Engineer: This site mixes exposed charges with aromatic and aliphatic side chains, so a binder has to cover greasy surface while accommodating polar groups. The target is an ArnR1-like winged helix-turn-helix domain-containing protein from Nitrososphaeria.

Target sequence: MEYTPLDIIAMILETLNFKRGRILLNRFLPPDQLQNYLTVLQENRMLVYEEEKQTYKTTDKGMYFLQIYNQVGDLVAPTGI

Starting nanobody, numbered sequentially rather than by an antibody scheme: QVQLVESGGGSVQAGGSLRLSCAASGQIRSNYTFGWFRQAPGKEREGVAALHKRYRLTYYADSVKGRFTVSLDNAKNTVYLQMNSLKPEDTALYYCAAGRGLKGLDLEPEDYDYWGQGTQVTVSA

Structure prediction before any mutation:
Amino acid sequence: MEYTPLDIIAMILETLNFKRGRILLNRFLPPDQLQNYLTVLQENRMLVYEEEKQTYKTTDKGMYFLQIYNQVGDLVAPTGI
Amino acid sequence: QVQLVESGGGSVQAGGSLRLSCAASGQIRSNYTFGWFRQAPGKEREGVAALHKRYRLTYYADSVKGRFTVSLDNAKNTVYLQMNSLKPEDTALYYCAAGRGLKGLDLEPEDYDYWGQGTQVTVSA
């Protein structure tokens, strides 16, 4: 199945701060592709890397994107919800 | 807010097949992951298979990979578990579950918010 860049961004922002999130993402995304998105999301202030914890955190801007992305996804669902 | 009702359980001989159904109703959102879990007597509940509704991503426990297939009928909001080449060790109470987001694909019960009552599958040698 083919995913849009917005789908991939949503997957990353939703999942990366979950304890097993990076392992989960690597099941579905090539490591190079994931790294490229991480760089772009940091540049756009949707993710921040926390040096002390050596982890990523989704910013308020990133959370706002997810809110809108999910609302649109629920509006345009083909059937049922 | 989400109700899950399993059906299709029963008894079958080793090597046989069964198809479980999980009818989902209520506020089913596209960002839900549906999971199948099982619990055998004297054992802890373990994840079997999961499917994310929006992304159509699936994940299977190693013990069932290649034998079981999870699928979704969007029109009916019904999740299926096709179980082929059944073994006596597959005997268990099977549960359907739903949770928000991709994290459900890790097959951990703590990542699921809604649970069905379960349907019994018994595989005799």

Analyst: All structures and binding outcomes here are computed from modelled interfaces, not measured. Initially, the binder's CDR1 lies against the target's Asp74 and Glu14, CDR2 around Tyr3, Tyr69 and Arg27, and CDR3 along the stretch from Met11 to Phe28.

Engineer: What happens with proline in place of the binder's Tyr59 and glycine in place of Asp106?

Analyst: The modelled interaction gets weaker. In CDR2, proline only grazes the target's Arg27, where tyrosine packs. In CDR3, glycine gives up the salt bridge to the target's Arg20. Either loss could matter.

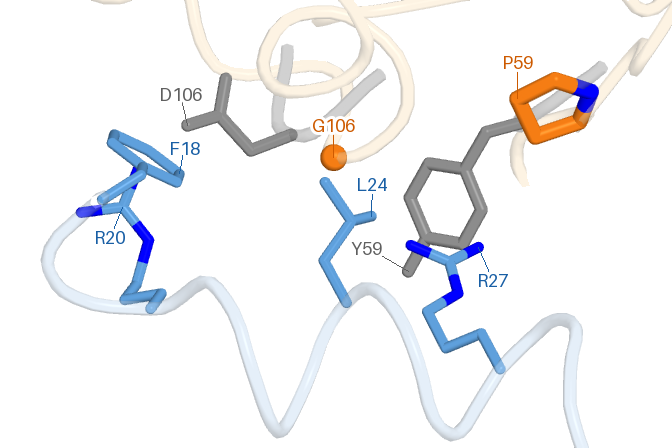
Gly106 and Pro59 near the target's Arg20 and Arg27, with old side chains gray, new ones orange and target residues blue. Throughout, dashed lines are the polar contacts of just the one model drawn; only those that persist from model to model count as bonds in the text.

Engineer: What about tyrosine in place of CDR1's Arg29 and leucine in place of Asp106?

Analyst: This variant is predicted to bind better and becomes the baseline. Two salt bridges give way to packing: Tyr29 against the target's Asp74, Leu106 against Phe18 and Arg20. The binder's Leu102 and Leu105 also gain contacts, though Asn31 loses a hydrogen bond. Burying surface may be worth more here than exposed ion pairs, but the mutations share the credit.

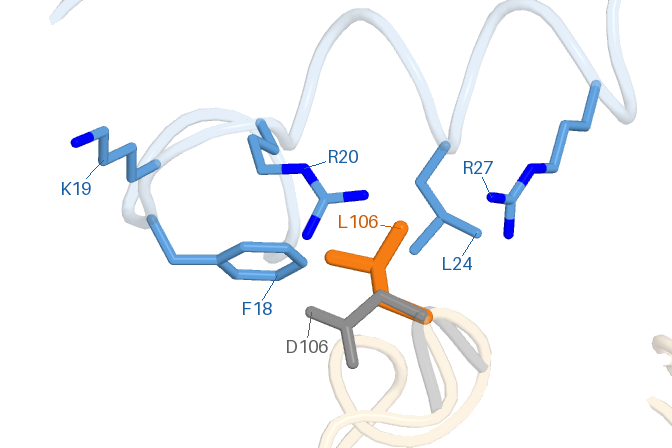
Leucine in place of Asp106, beside the target's Phe18, Arg20 and Leu24.

Engineer: And arginine in place of Gly101, with isoleucine in place of Leu105?

Analyst: The modelled interaction gets much weaker. Glycine skims the target's Glu14, while arginine finds no stable partner. Isoleucine keeps the target's Leu24 but loses Phe28, and the binder's Leu102 loses its hold on Met11 and its hydrogen bond to Glu14. CDR3 seems to sit less well.

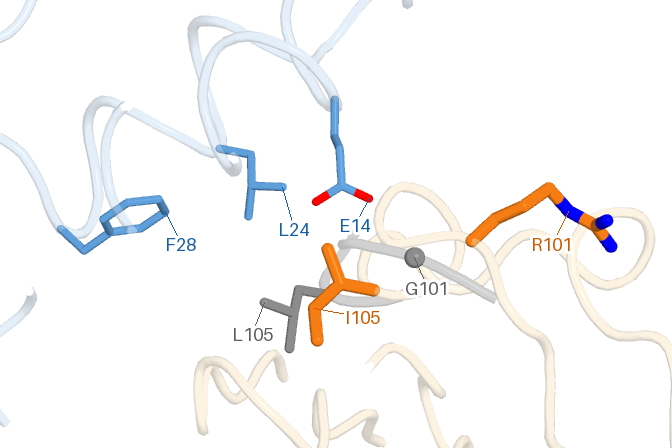
Ile105 and Arg101, with the target's Glu14, Leu24 and Phe28.

Engineer: Glutamine in place of Arg56 and proline in place of Lys103?

Analyst: That pair is predicted to bind far worse. Glutamine drops arginine's packing on the target's Met1, while proline still meets Phe18 as lysine does. So small a contact change hardly explains the result, though proline might strain CDR3.

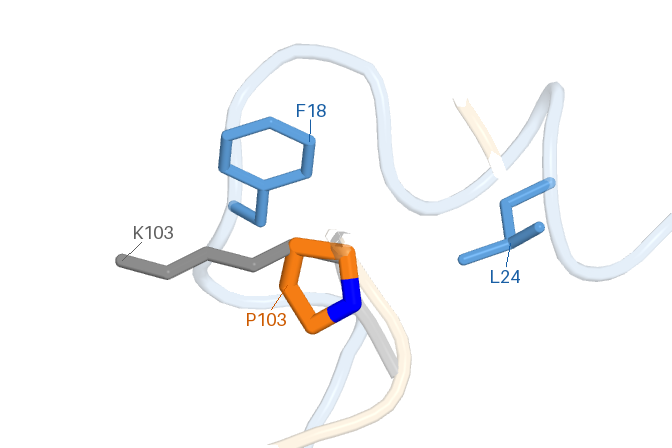
Proline in place of Lys103, near the target's Phe18 and Leu24.

Engineer: How does valine in place of Tyr55 fare, with tyrosine in place of Leu105?

Analyst: Predicted binding is much worse. In the baseline, Tyr55 packs among the target's Tyr3, Asp7, Met11 and Tyr69, and Leu105 against Leu24 and Phe28. The variant has no reliable placement, so its contacts cannot be read.

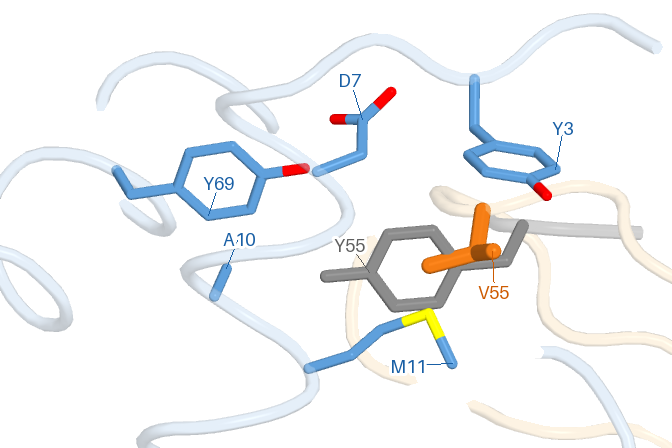
Valine in place of Tyr55, with the target's Tyr3, Asp7, Met11 and Tyr69.

Engineer: Suppose we put tryptophan in place of Leu57 and phenylalanine in place of Tyr59.

Analyst: The modelled interaction weakens. Trp57 keeps the target's Phe28 and adds Tyr3 and Met11, while Phe59 adds Leu24 to Arg27. But the binder's Leu102 loses Met11 and Leu105 loses Phe28, suggesting that CDR2 gains at CDR3's expense.

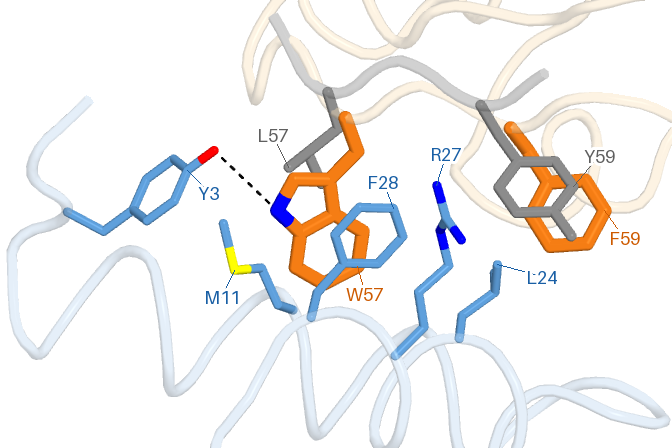
Trp57 and Phe59 among the target's Tyr3, Met11, Leu24, Arg27 and Phe28.

Engineer: Methionine in place of Tyr55 and valine in place of Tyr59?

Analyst: The modelled interaction gets stronger, making this the baseline. Met55 keeps the backbone hydrogen bond to the target's Tyr3 and most of tyrosine's packing, trading side-chain contact with Tyr3 for Ala10. Its flexible chain may fit this hollow better. Val59 still rests on the target's Arg27, and the binder's Asn31 regains its hydrogen bond to Glu14. Neither mutation is tested alone.

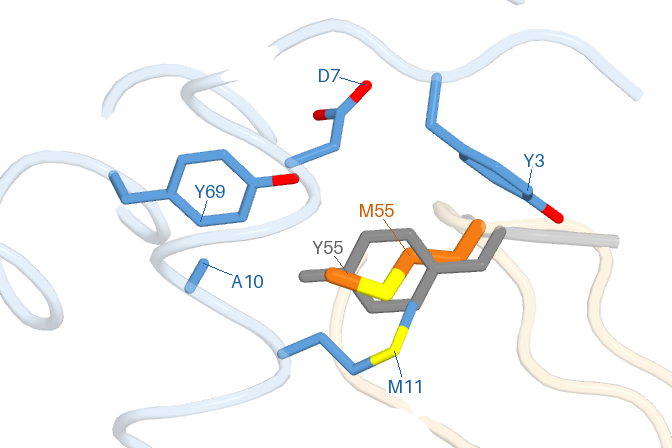
Methionine in place of Tyr55, among the target's Tyr3, Asp7, Ala10, Met11 and Tyr69.

Engineer: What of valine in place of Met55 and methionine in place of Arg56?

Analyst: It is predicted to bind far worse. Valine loses the target's Ala10 and Tyr69 and the hydrogen bond to Tyr3, perhaps because it is short and branched. Met56 scarcely reaches the target's Met1, which arginine packs against.

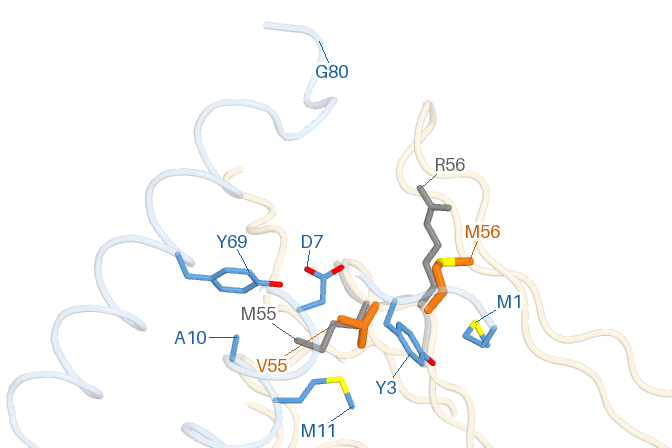
Val55 and Met56, with the target's Met1, Tyr3, Ala10 and Tyr69.

Engineer: And glutamate in place of Met55, with phenylalanine in place of Arg56?

Analyst: The modelled interaction gets far weaker. Glutamate hydrogen-bonds to the target's Tyr69, but sheds much of methionine's packing and brings negative charge close to Asp7, a likely penalty. Phe56 retains contact with the target's Met1.

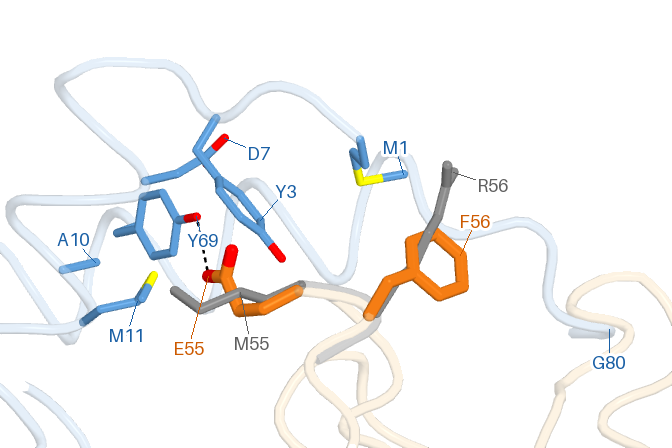
Glu55 and Phe56 near the target's Met1, Asp7, Met11 and Tyr69.

Engineer: In CDR3, lysine in place of Leu102 and glutamate in place of Leu106?

Analyst: This one is predicted to bind worse. Lysine keeps leucine's contacts and adds a salt bridge to the target's Glu14. Glutamate hydrogen-bonds to the target's Lys19 backbone but stops packing on Arg20 and Leu24, and the pose shifts. The new polar bonds apparently don't repay the disruption.

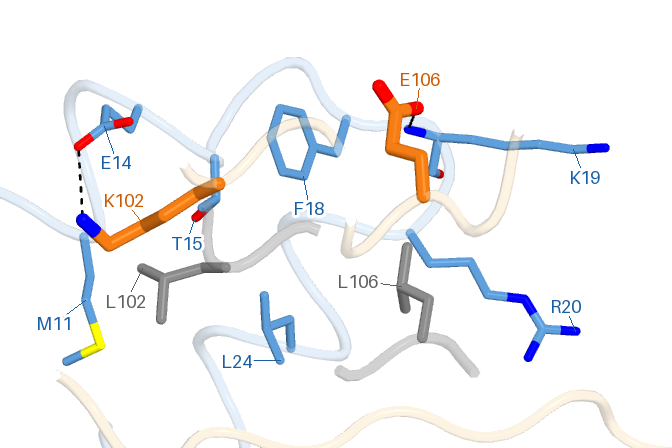
Lys102 and Glu106, with the target's Glu14, Phe18, Lys19 and Arg20.

Engineer: Arginine in place of Tyr29 and glutamate in place of Gly101?

Analyst: The interaction weakens in the model. Arg29 packs on the target's Asp74 like tyrosine, without recovering its original salt bridge. Glu101 sits near the target's Glu14, where repulsion is plausible, and the binder's Asn31 loses its bond to that residue.

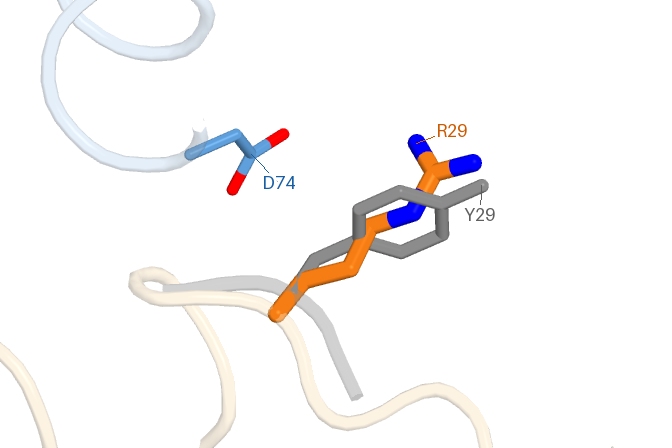
Arginine in place of Tyr29, beside the target's Asp74.

Engineer: What does lysine in place of Arg54 do, with valine in place of Leu106?

Analyst: It leaves the variant predicted to bind much worse. Arginine hydrogen-bonds to the backbone and side chain of the target's Tyr69 and packs on Gly73. Lysine, lacking the branched guanidinium group, only packs on Tyr69. The shorter Val106 misses the target's Leu24.

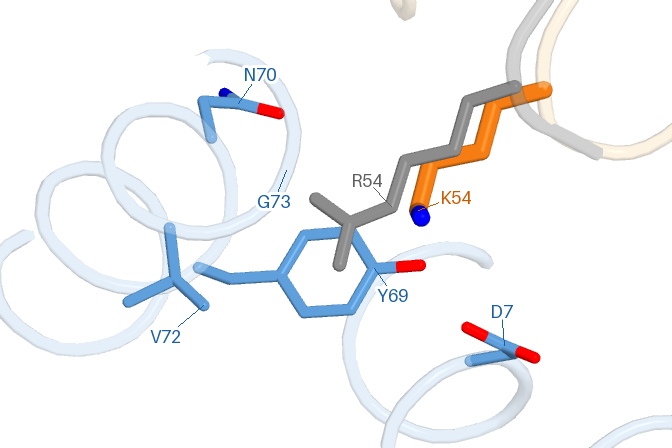
Lysine in place of Arg54, near the target's Tyr69, Asn70 and Gly73.

Engineer: Leucine in place of Lys103 and arginine in place of Leu106?

Analyst: The modelled interaction gets much weaker. Leu103 adds the target's Thr15 to Phe18, but the binder's Leu102 loses Phe18. Arg106 exchanges leucine's packing for a hydrogen bond to the target's Lys19 backbone, and its charge probably clashes with Arg20.

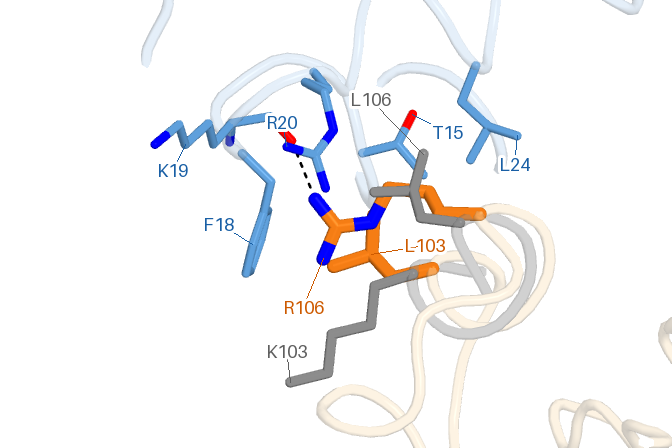
Arg106 and Leu103 by the target's Thr15, Phe18, Lys19 and Arg20.

Engineer: What if lysine in place of Arg54 comes with phenylalanine in place of Leu106?

Analyst: Predicted binding is far worse. Phenylalanine keeps all of leucine's partners on the target, while Lys54 again lacks the bonds to Tyr69. That points toward the lysine, without clearing the bulkier ring.

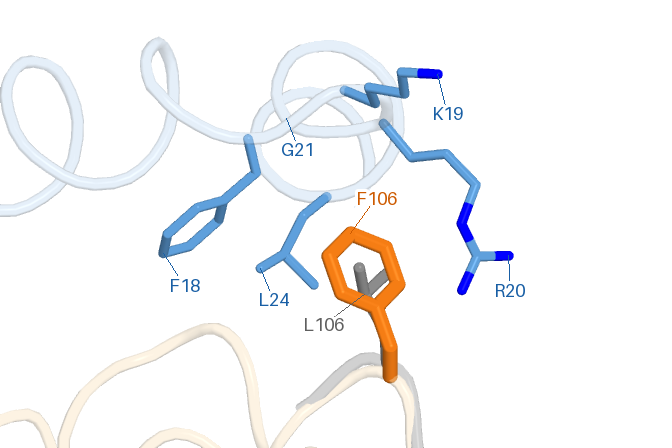
Phenylalanine in place of Leu106, against the target's Phe18, Arg20 and Leu24.

Engineer: Tryptophan in place of Val59 and phenylalanine in place of Leu105?

Analyst: The modelled interaction becomes far weaker. Both keep their predecessors' contacts, and Trp59 adds the target's Phe28. Elsewhere, the binder's Met55 loses its bond to Tyr3 and Leu102 loses Phe18. The large rings may push both loops out of position.

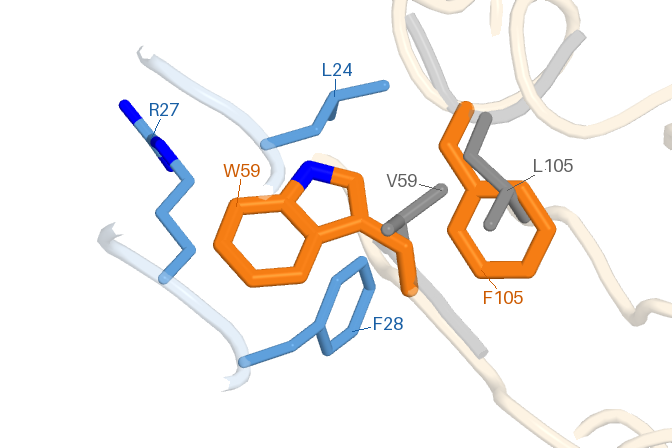
Phe105 and Trp59 around the target's Leu24, Arg27 and Phe28.

Engineer: How about tryptophan in place of Met55 and glycine in place of Lys103?

Analyst: They are predicted to bind much worse. Tryptophan keeps methionine's contacts and adds a hydrogen bond to the target's Tyr69, but the binder's Arg54 loses its bond to that residue's backbone. Glycine nearly abandons the target's Phe18. Crowding or lost packing could be responsible.

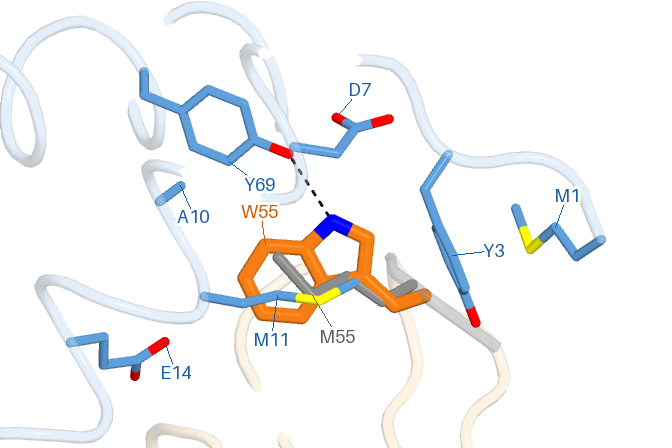
Tryptophan in place of Met55, among the target's Tyr3, Asp7, Met11 and Tyr69.

Engineer: And threonine in place of Arg54, with tryptophan in place of Leu106?

Analyst: The modelled interaction gets far weaker. The mutations replace the binder's Arg54, which bonds to the target's Tyr69, and Leu106, which covers Phe18, Arg20 and Leu24. No dependable pose emerges, leaving the cause open.

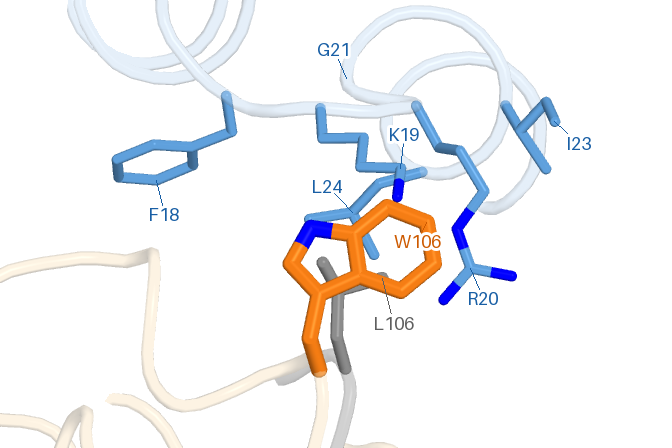
Tryptophan in place of Leu106, with the target's Phe18, Arg20 and Leu24.

Engineer: Which design comes out best?

Analyst: The one carrying Tyr29, Met55, Val59 and Leu106. It is predicted to bind far better than the starting nanobody, with moderate confidence in its interface.

Final sequence: QVQLVESGGGSVQAGGSLRLSCAASGQIYSNYTFGWFRQAPGKEREGVAALHKRMRLTVYADSVKGRFTVSLDNAKNTVYLQMNSLKPEDTALYYCAAGRGLKGLLLEPEDYDYWGQGTQVTVSA

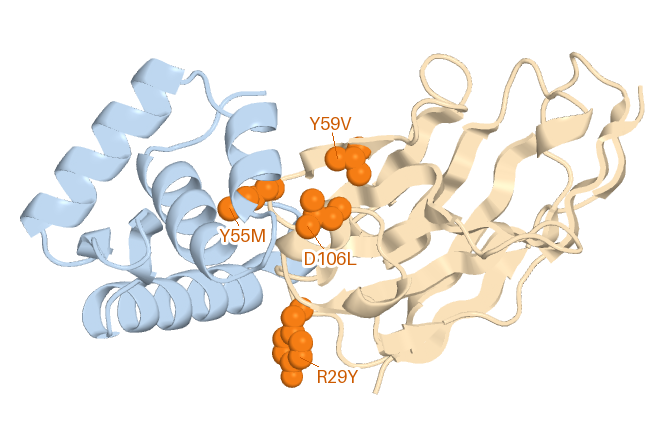
The final complex, with the target pale blue, the binder pale orange and changed side chains as orange spheres.

Engineer: So what does this target want from a binder?

Analyst: The predictions favor medium-sized nonpolar side chains with well-placed hydrogen bonds. In CDR3, that means leucines: binder position 102 on the target's Met11, Glu14, Thr15 and Phe18, 105 on Leu24 and Phe28, and 106 on Phe18, Arg20 and Leu24. Lys103 also covers the target's Phe18, and Gly101 stays small.

In CDR2, they favor Arg54 bonding to the target's Tyr69, flexible Met55 reaching Ala10 and Met11, Arg56 on Met1, and compact Leu57 and Val59 by Phe28 and Arg27. In CDR1, Tyr29 and Ser30 hold the target's Asp74, and Asn31 bonds to Glu14.

They disfavor negative charge beside the target's Asp7 or Glu14, positive charge beside Arg20, and extra bulk that adds contacts while dislodging neighbors. Since every variant pairs two mutations, each single-position preference remains an inference.